Designing a minibinder against Immunity protein 53

Exposed hydrophobic side chains on a set of β-strands pose a problem of fit: a binder has to cover them closely while also satisfying the polar groups around them. The site considered here, on Immunity protein 53 from Actinomycetes, combines tryptophans and aliphatic residues with loops that carry acidic and amide side chains. All structures and effects below come from computational predictions of the complex and its interface, and none has been measured.

The target sequence, which may be one domain of the protein: MSAFRFVQDWYAAQCDGEWEHEFGMTIKTLDNPGWIFEIDIAHTSADGRRLTKALTEPGPARWIWSWCDGRKFGAACDPASLEDAFARFRAFIEKTL

The starting binder: QRTEAFMVTDPRGRIVVLLVRYPPDITEDGLKSRAVPTVSAYLRERHGLTAAEVAEIERQIRQ

The starting binder meets the target with two strands and a helix. On its first strand, T3 lies against target L55 and E57, A5 against target W65, and M7 against target I36, W65 and W67. On its second strand, I15, V17 and L19 together cover target L30, L55, W63 and W65, while the backbone hydrogen-bonds to the target loop residues D31 and N32. From the binder's first helix, Y42 and R46 also reach target D31. Mutations are always in the binder, and each variant is made from and compared with the reference, meaning the best design so far.

L19E/R46N scores below the starting design. Binder L19 normally rests on target L55 and W63, and binder R46 forms a salt bridge with target D31. The variant cannot be placed confidently on the target, so its contacts are unknown. A carboxylate in a hydrophobic patch and the loss of a charge pair are both plausible costs.

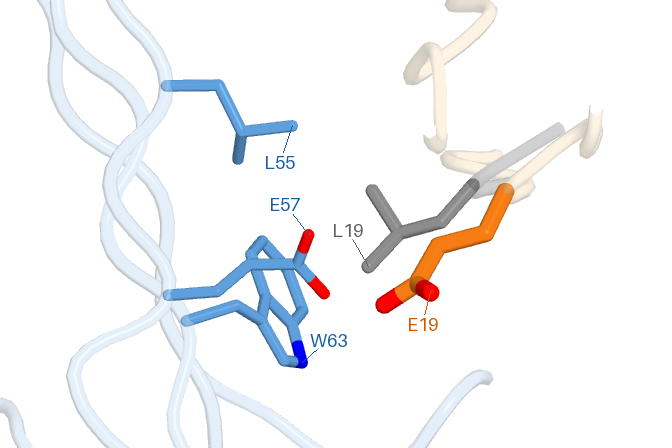
L19E laid onto the reference pose near target L55, E57 and W63, with the old side chain in gray, the new one in orange and target residues in blue. In every panel, a dashed line is a polar contact in that particular model; the text counts only contacts that most of the models share.

A5I/I15M is predicted to weaken binding. In the reference, the methyl group of binder A5 touches target W65, while binder I15 covers target L30 and shares a backbone hydrogen bond with target D31. No reliable pose emerges for the variant. Isoleucine may crowd the tryptophan, or flexible methionine may support the second strand less well than a β-branched residue.

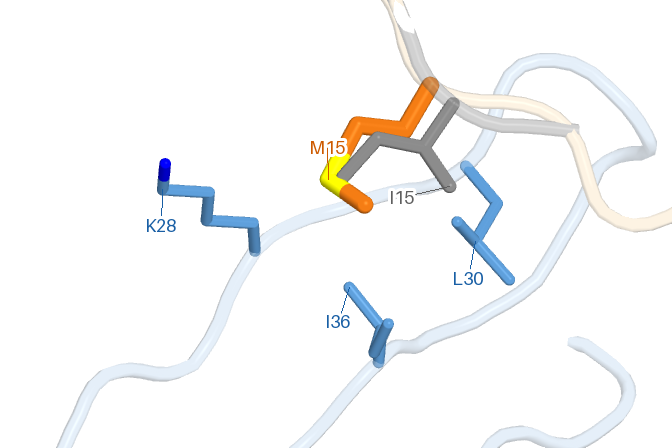
I15M with target K28, L30 and I36.

With V17Y/Y42K, predicted binding is weaker. Binder V17 sits among target L30, W63 and W65, and binder Y42 both touches and hydrogen-bonds to target D31. The new complex is too uncertain to read, but tyrosine may be too large for the valine's place. Lysine could in principle pair with the aspartate, though it gives up the ring's packing surface.

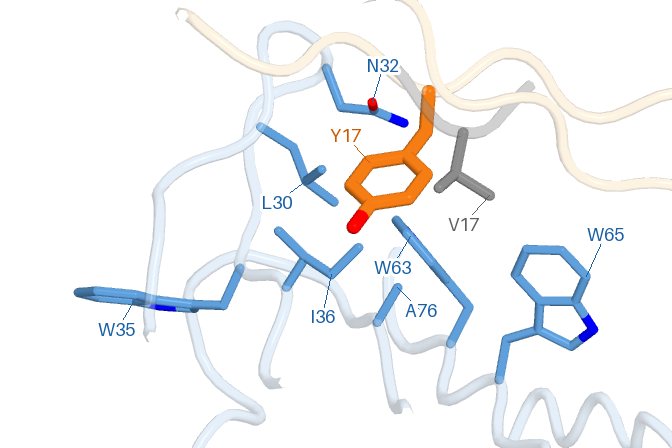
V17Y laid onto the reference pose, among target L30, N32, W35, I36, W63, W65 and A76.

A51P scores about the same as the reference and is not kept. The position lies in the binder's second helix, where neither alanine nor proline makes steady contact with the target. Binder Y42 stops packing against target D31, with no evident cost overall.

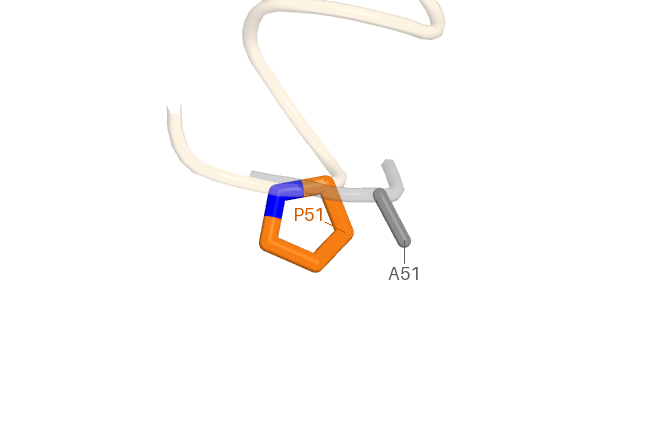
A51P, with no target residue near enough to draw.

I15P/V17I scores below the reference. Both original residues belong to the binder's second strand and touch target L30, and the variant has no dependable pose. Proline lacks an amide hydrogen and restricts the backbone, so it could disturb the pairing of binder position 15 with target D31. The extra carbon at position 17 may also matter, and this pair cannot separate the two effects.

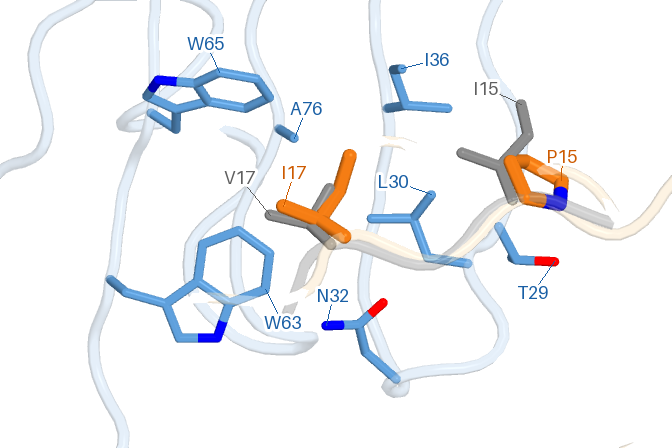
I15P/V17I with target T29, L30, N32, I36, W63, W65 and A76.

For A5L/H47Y, predicted binding is weaker. Binder H47, in the first helix, only grazes target D31 in the reference, whereas binder A5 lies directly on target W65. Both replacements add bulk, and leucine may not fit against the indole ring, but the prediction settles on no clear arrangement that would show this.

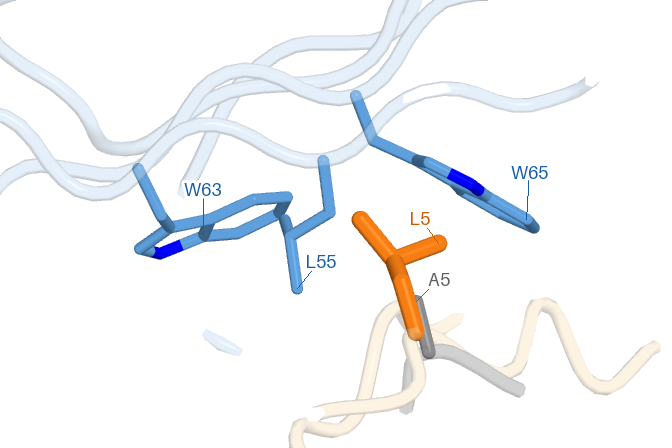
A5L laid onto the reference pose, beside target L55, W63 and W65.

A5I/R21I is predicted to weaken binding, and the binder's placement becomes uncertain. Binder R21, on the second strand, has no steady target contact to lose in this reference. Isoleucine at binder position 5 has now appeared in two lower-scoring pairs, which casts suspicion on its fit against target W65 without isolating it.

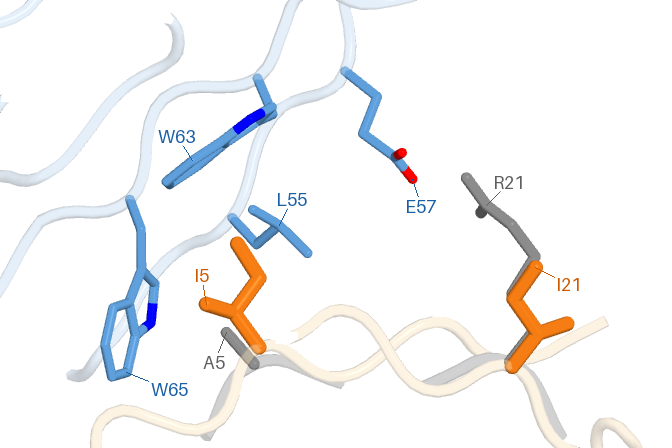
A5I/R21I laid onto the reference pose, near target L55, E57, W63 and W65.

The variant T3I/A5Y scores below the reference. Isoleucine retains the branching of binder T3 but lacks a hydroxyl, which probably costs the hydrogen bond to target E57. Tyrosine puts a whole aromatic ring where a methyl group met target W65. Either could be responsible, and there is no trustworthy pose to help decide.

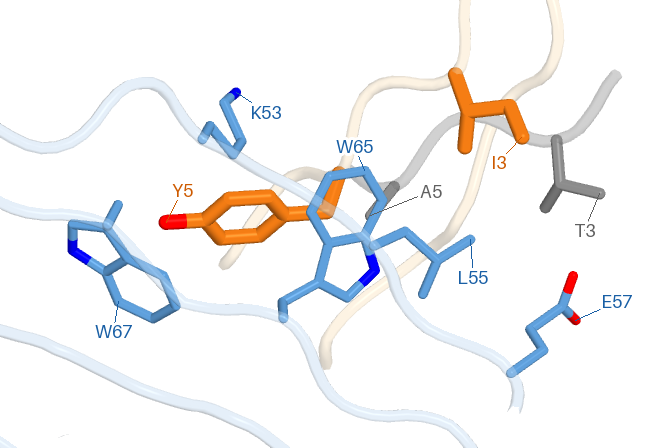
T3I/A5Y with target K53, L55, E57, W65 and W67.

Predicted binding is weaker for A5Q/L19M. Glutamine brings a longer, polar side chain to the position facing target W65, and methionine replaces the branched leucine that covers target L55 and W63. Poorer hydrophobic packing is a reasonable inference, although the new contacts cannot be established.

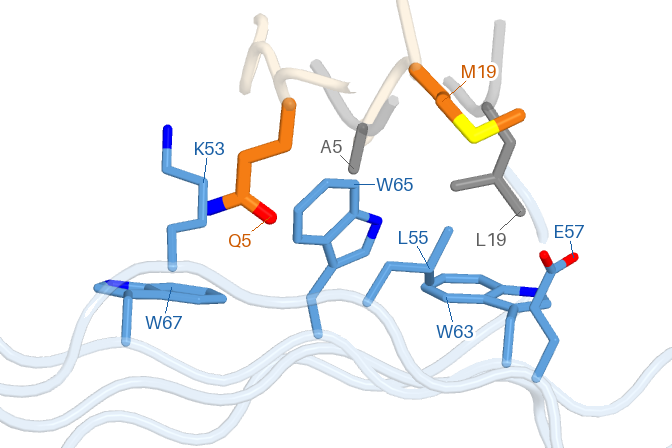
A5Q/L19M with target K53, L55, E57, W63, W65 and W67.

M7F alone is predicted to weaken binding. Binder M7 reaches across target I36, W65 and W67, and with phenylalanine there the complex is no longer modelled with confidence. Both side chains are hydrophobic, so shape is the likelier issue: methionine can bend around neighbours that a rigid ring may be unable to follow.

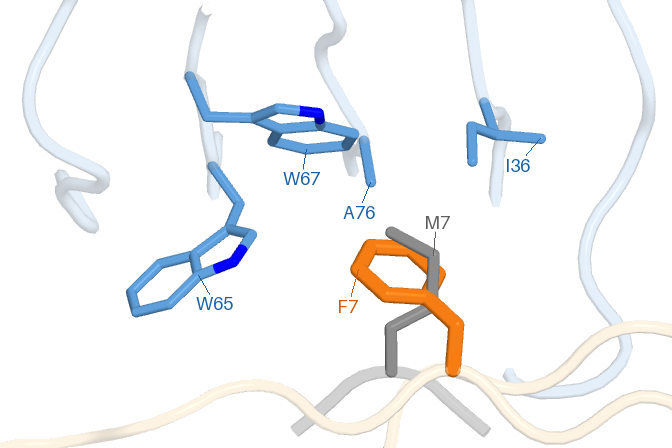
M7F among target I36, W65, W67 and A76.

D25E/I26E leaves predicted binding essentially unchanged, so the starting design remains the reference. Both positions lie in a binder loop and make no steady target contact before or after mutation. That may be why even exchanging a hydrophobic residue for a charged one is tolerated.

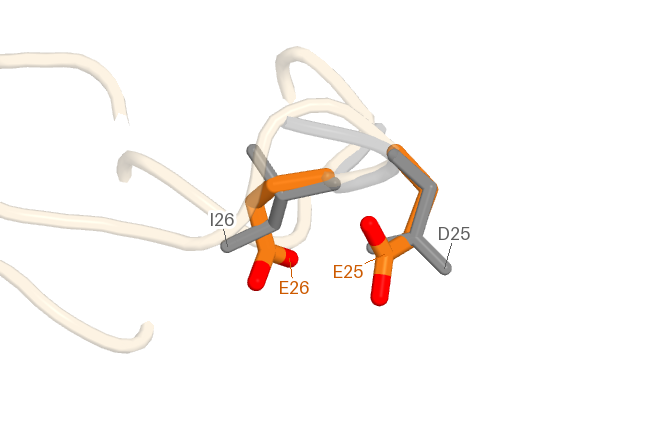
D25E/I26E, with no target residue close enough to show.

V17Q scores below the reference and yields no convincing pose. Binder V17 lies between target L30, W63 and W65, and its backbone hydrogen-bonds to target N32. Glutamine would bring an amide into these largely nonpolar surroundings, probably shedding water without finding good replacement partners. As a single mutation, it shows that the prediction is sensitive to this side chain.

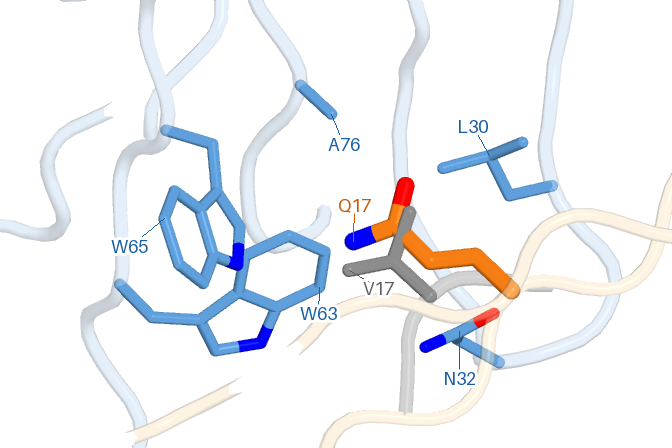
V17Q with target L30, N32, W63, W65 and A76.

With T3H/V17W, predicted binding is weaker and the bound arrangement is unresolved. Histidine may not reproduce the threonine's hydrogen bond to target E57, and tryptophan needs far more room than valine beside target W63 and W65. Every replacement tried at binder position 17 is larger than valine, which is consistent with a tight space, although only glutamine is tested alone.

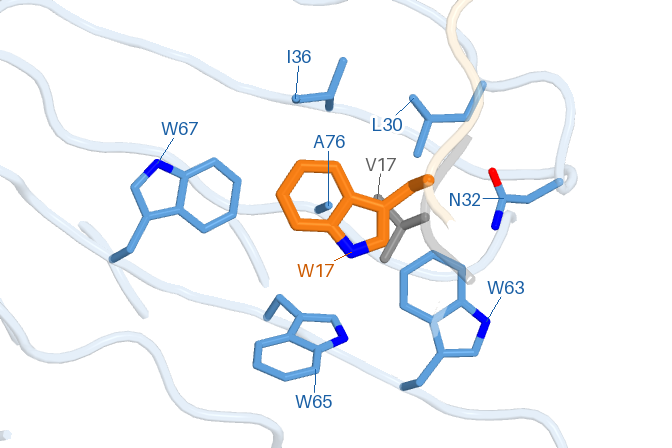
V17W among target L30, N32, I36, W63, W65, W67 and A76.

I26E/P37E scores far above the reference and takes its place, so both mutations are carried forward. Neither binder position, 26 in the loop or 37 in the first helix, contacts the target steadily before or after. Elsewhere, binder R14 now lies against target D31 and binder Y42 gains a hydrogen bond to that residue's backbone, while binder V16 loses its packing against target N32.

These small shifts do not explain so large a gain. Replacing a helical proline restores a backbone amide hydrogen and may steady the helix that carries binder Y42. The neutral result for D25E/I26E also points toward P37E, but that mutation is never tested alone, so the credit stays with the pair.

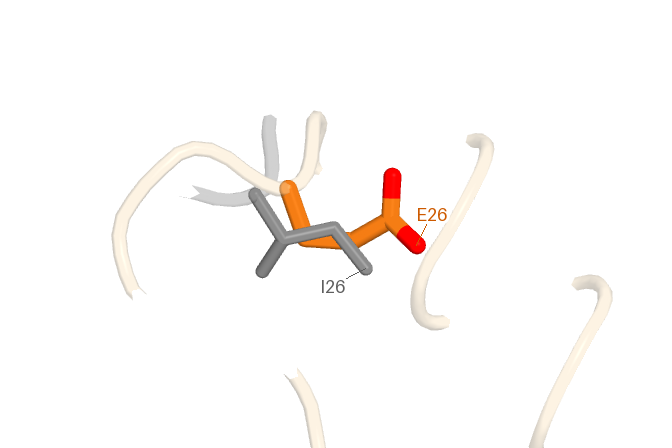
I26E, with no target residue within drawing range.

L19F is predicted to weaken binding greatly relative to the new reference. Phenylalanine touches target L55 and W63 just as leucine does, but binder V17 loses its contact with target W63. A salt bridge also appears between binder E4 and target K53. The larger ring may keep its own contacts at the expense of its neighbour's fit.

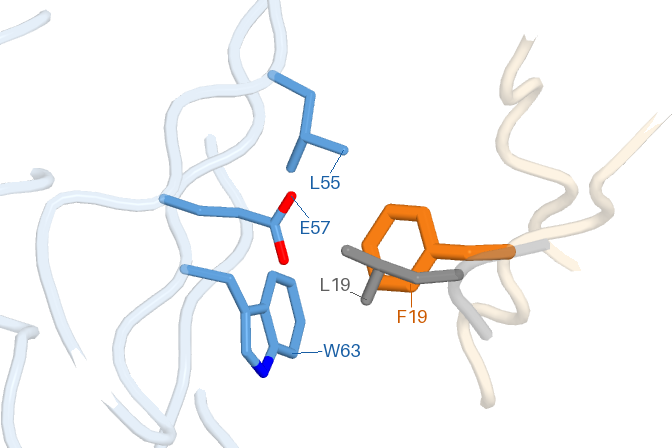
L19F beside target L55, E57 and W63.

M7F/L19M scores below the reference. Binder F7 keeps target I36 and W67 but exchanges W65 for A76, and binder M19 keeps target W63 but exchanges L55 for W65. Binder V17 loses target W65 while binder T3 gains it, and target K53 picks up a salt bridge with binder E4 and a hydrogen bond with the backbone of binder A5. The packing appears to rearrange into a poorer fit despite the added polar contacts, in line with the earlier result for M7F alone.

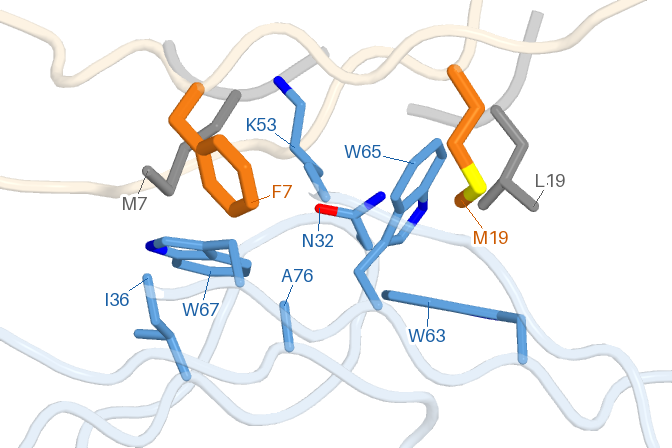
M7F/L19M with target N32, I36, K53, W63, W65, W67 and A76.

For R14E/V16Q, on the binder's second strand, predicted binding is weaker. Binder R14 rests against target D31, whereas glutamate makes no steady contact and may be repelled by the aspartate. Binder Q16 hydrogen-bonds to target D31, which valine only brushed, but the hydrogen bonds from binder H47 and the binder I15 backbone to that residue disappear. Farther away, binder M7 loses target I36, binder V17 gains target A76, and binder T3 gains packing and a hydrogen bond with target E57. The new contacts seem not to make up for those displaced.

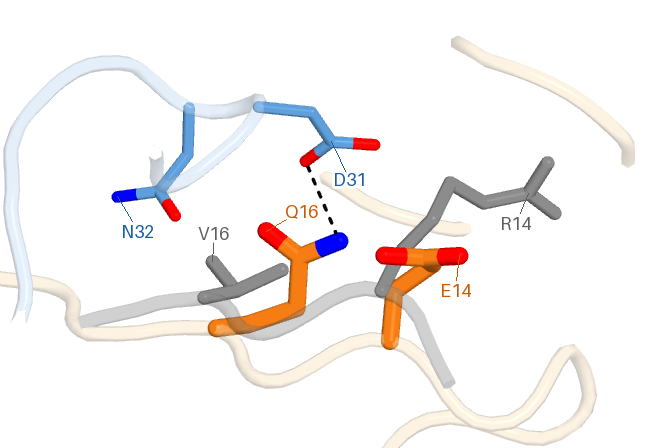
R14E/V16Q beside target D31 and N32.

E4K scores far below the reference. Binder E4, on the first strand, has only a marginal contact with target K53, and lysine finds no steady partner. Elsewhere, binder T3 gains a hydrogen bond to target E57, and binder V16 and Y42 settle against target N32, so the contacts alone do not account for the drop. Repulsion between the new lysine and target K53 is a plausible cause, since charges interact without touching.

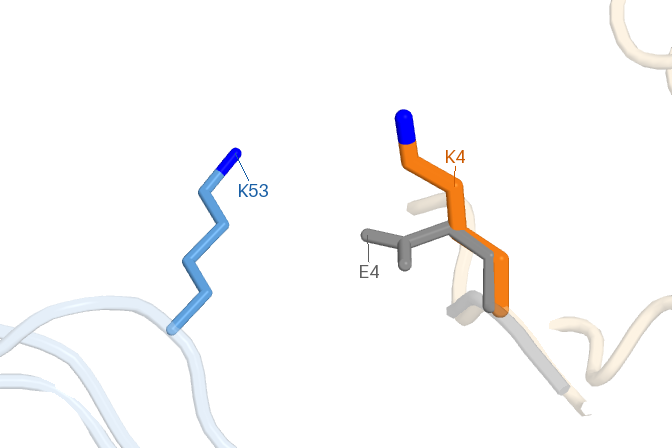
E4K near target K53.

A5P is predicted to strengthen binding, and the variant becomes the reference. Proline keeps the alanine's contact with target W65 and adds one with target L55, while binder L18 comes to rest against target N32. Its compact ring may supply extra nonpolar surface without projecting as far as isoleucine, leucine, glutamine or tyrosine, and may also stiffen the backbone in a useful shape. Those other residues were tried only in pairs and on the starting design, so the comparison is suggestive at most.

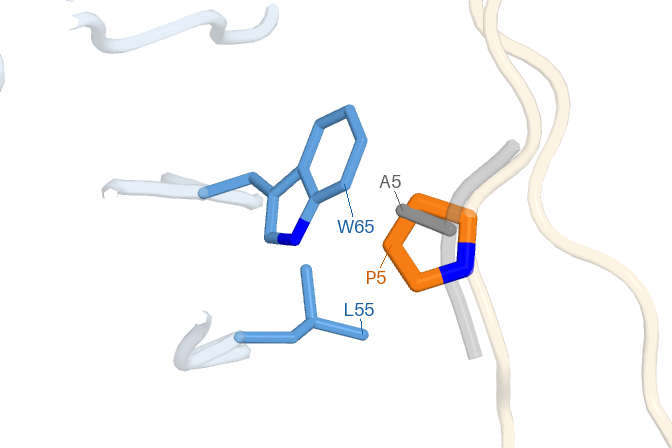
A5P beside target L55 and W65.

The best design overall is A5P/I26E/P37E, which scores far above the start and has a confidently predicted interface: QRTEPFMVTDPRGRIVVLLVRYPPDETEDGLKSRAVETVSAYLRERHGLTAAEVAEIERQIRQ

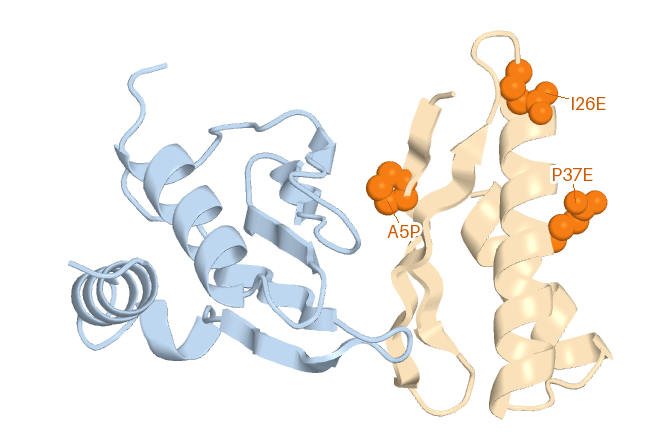
The whole final complex, with the target in pale blue, the binder in pale orange and the side chains changed by A5P/I26E/P37E as orange spheres.

Against this target, the predictions favor a closely fitted, nonaromatic hydrophobic face on the binder's two strands. Binder position 5 suits a compact residue, with proline preferred to alanine against target L55 and W65. Position 7 suits flexible methionine across target I36, W65 and W67, position 17 suits small, branched valine among target L30, W63 and W65, and position 19 suits leucine on target L55 and W63. At the edge of this patch in the final model, binder T3 touches target L55 and binder R21 forms a salt bridge with target E57.

The predictions also favor keeping the polar contacts with the target's D31 and N32 loop. These include the backbone hydrogen bonds of binder I15 and V17, hydrogen bonds from binder Y42 and H47, and the positively charged binder R14 beside the aspartate. Near target K53, glutamate at binder position 4 is strongly preferred to lysine. The clearest things to avoid are that charge reversal, phenylalanine at position 7 or 19, and glutamine at position 17, while the paired mutations also caution against long or bulky side chains at 5 and 17. Positions outside the interface deserve attention too, since the largest predicted gain comes from two mutations that make no steady contact with the target.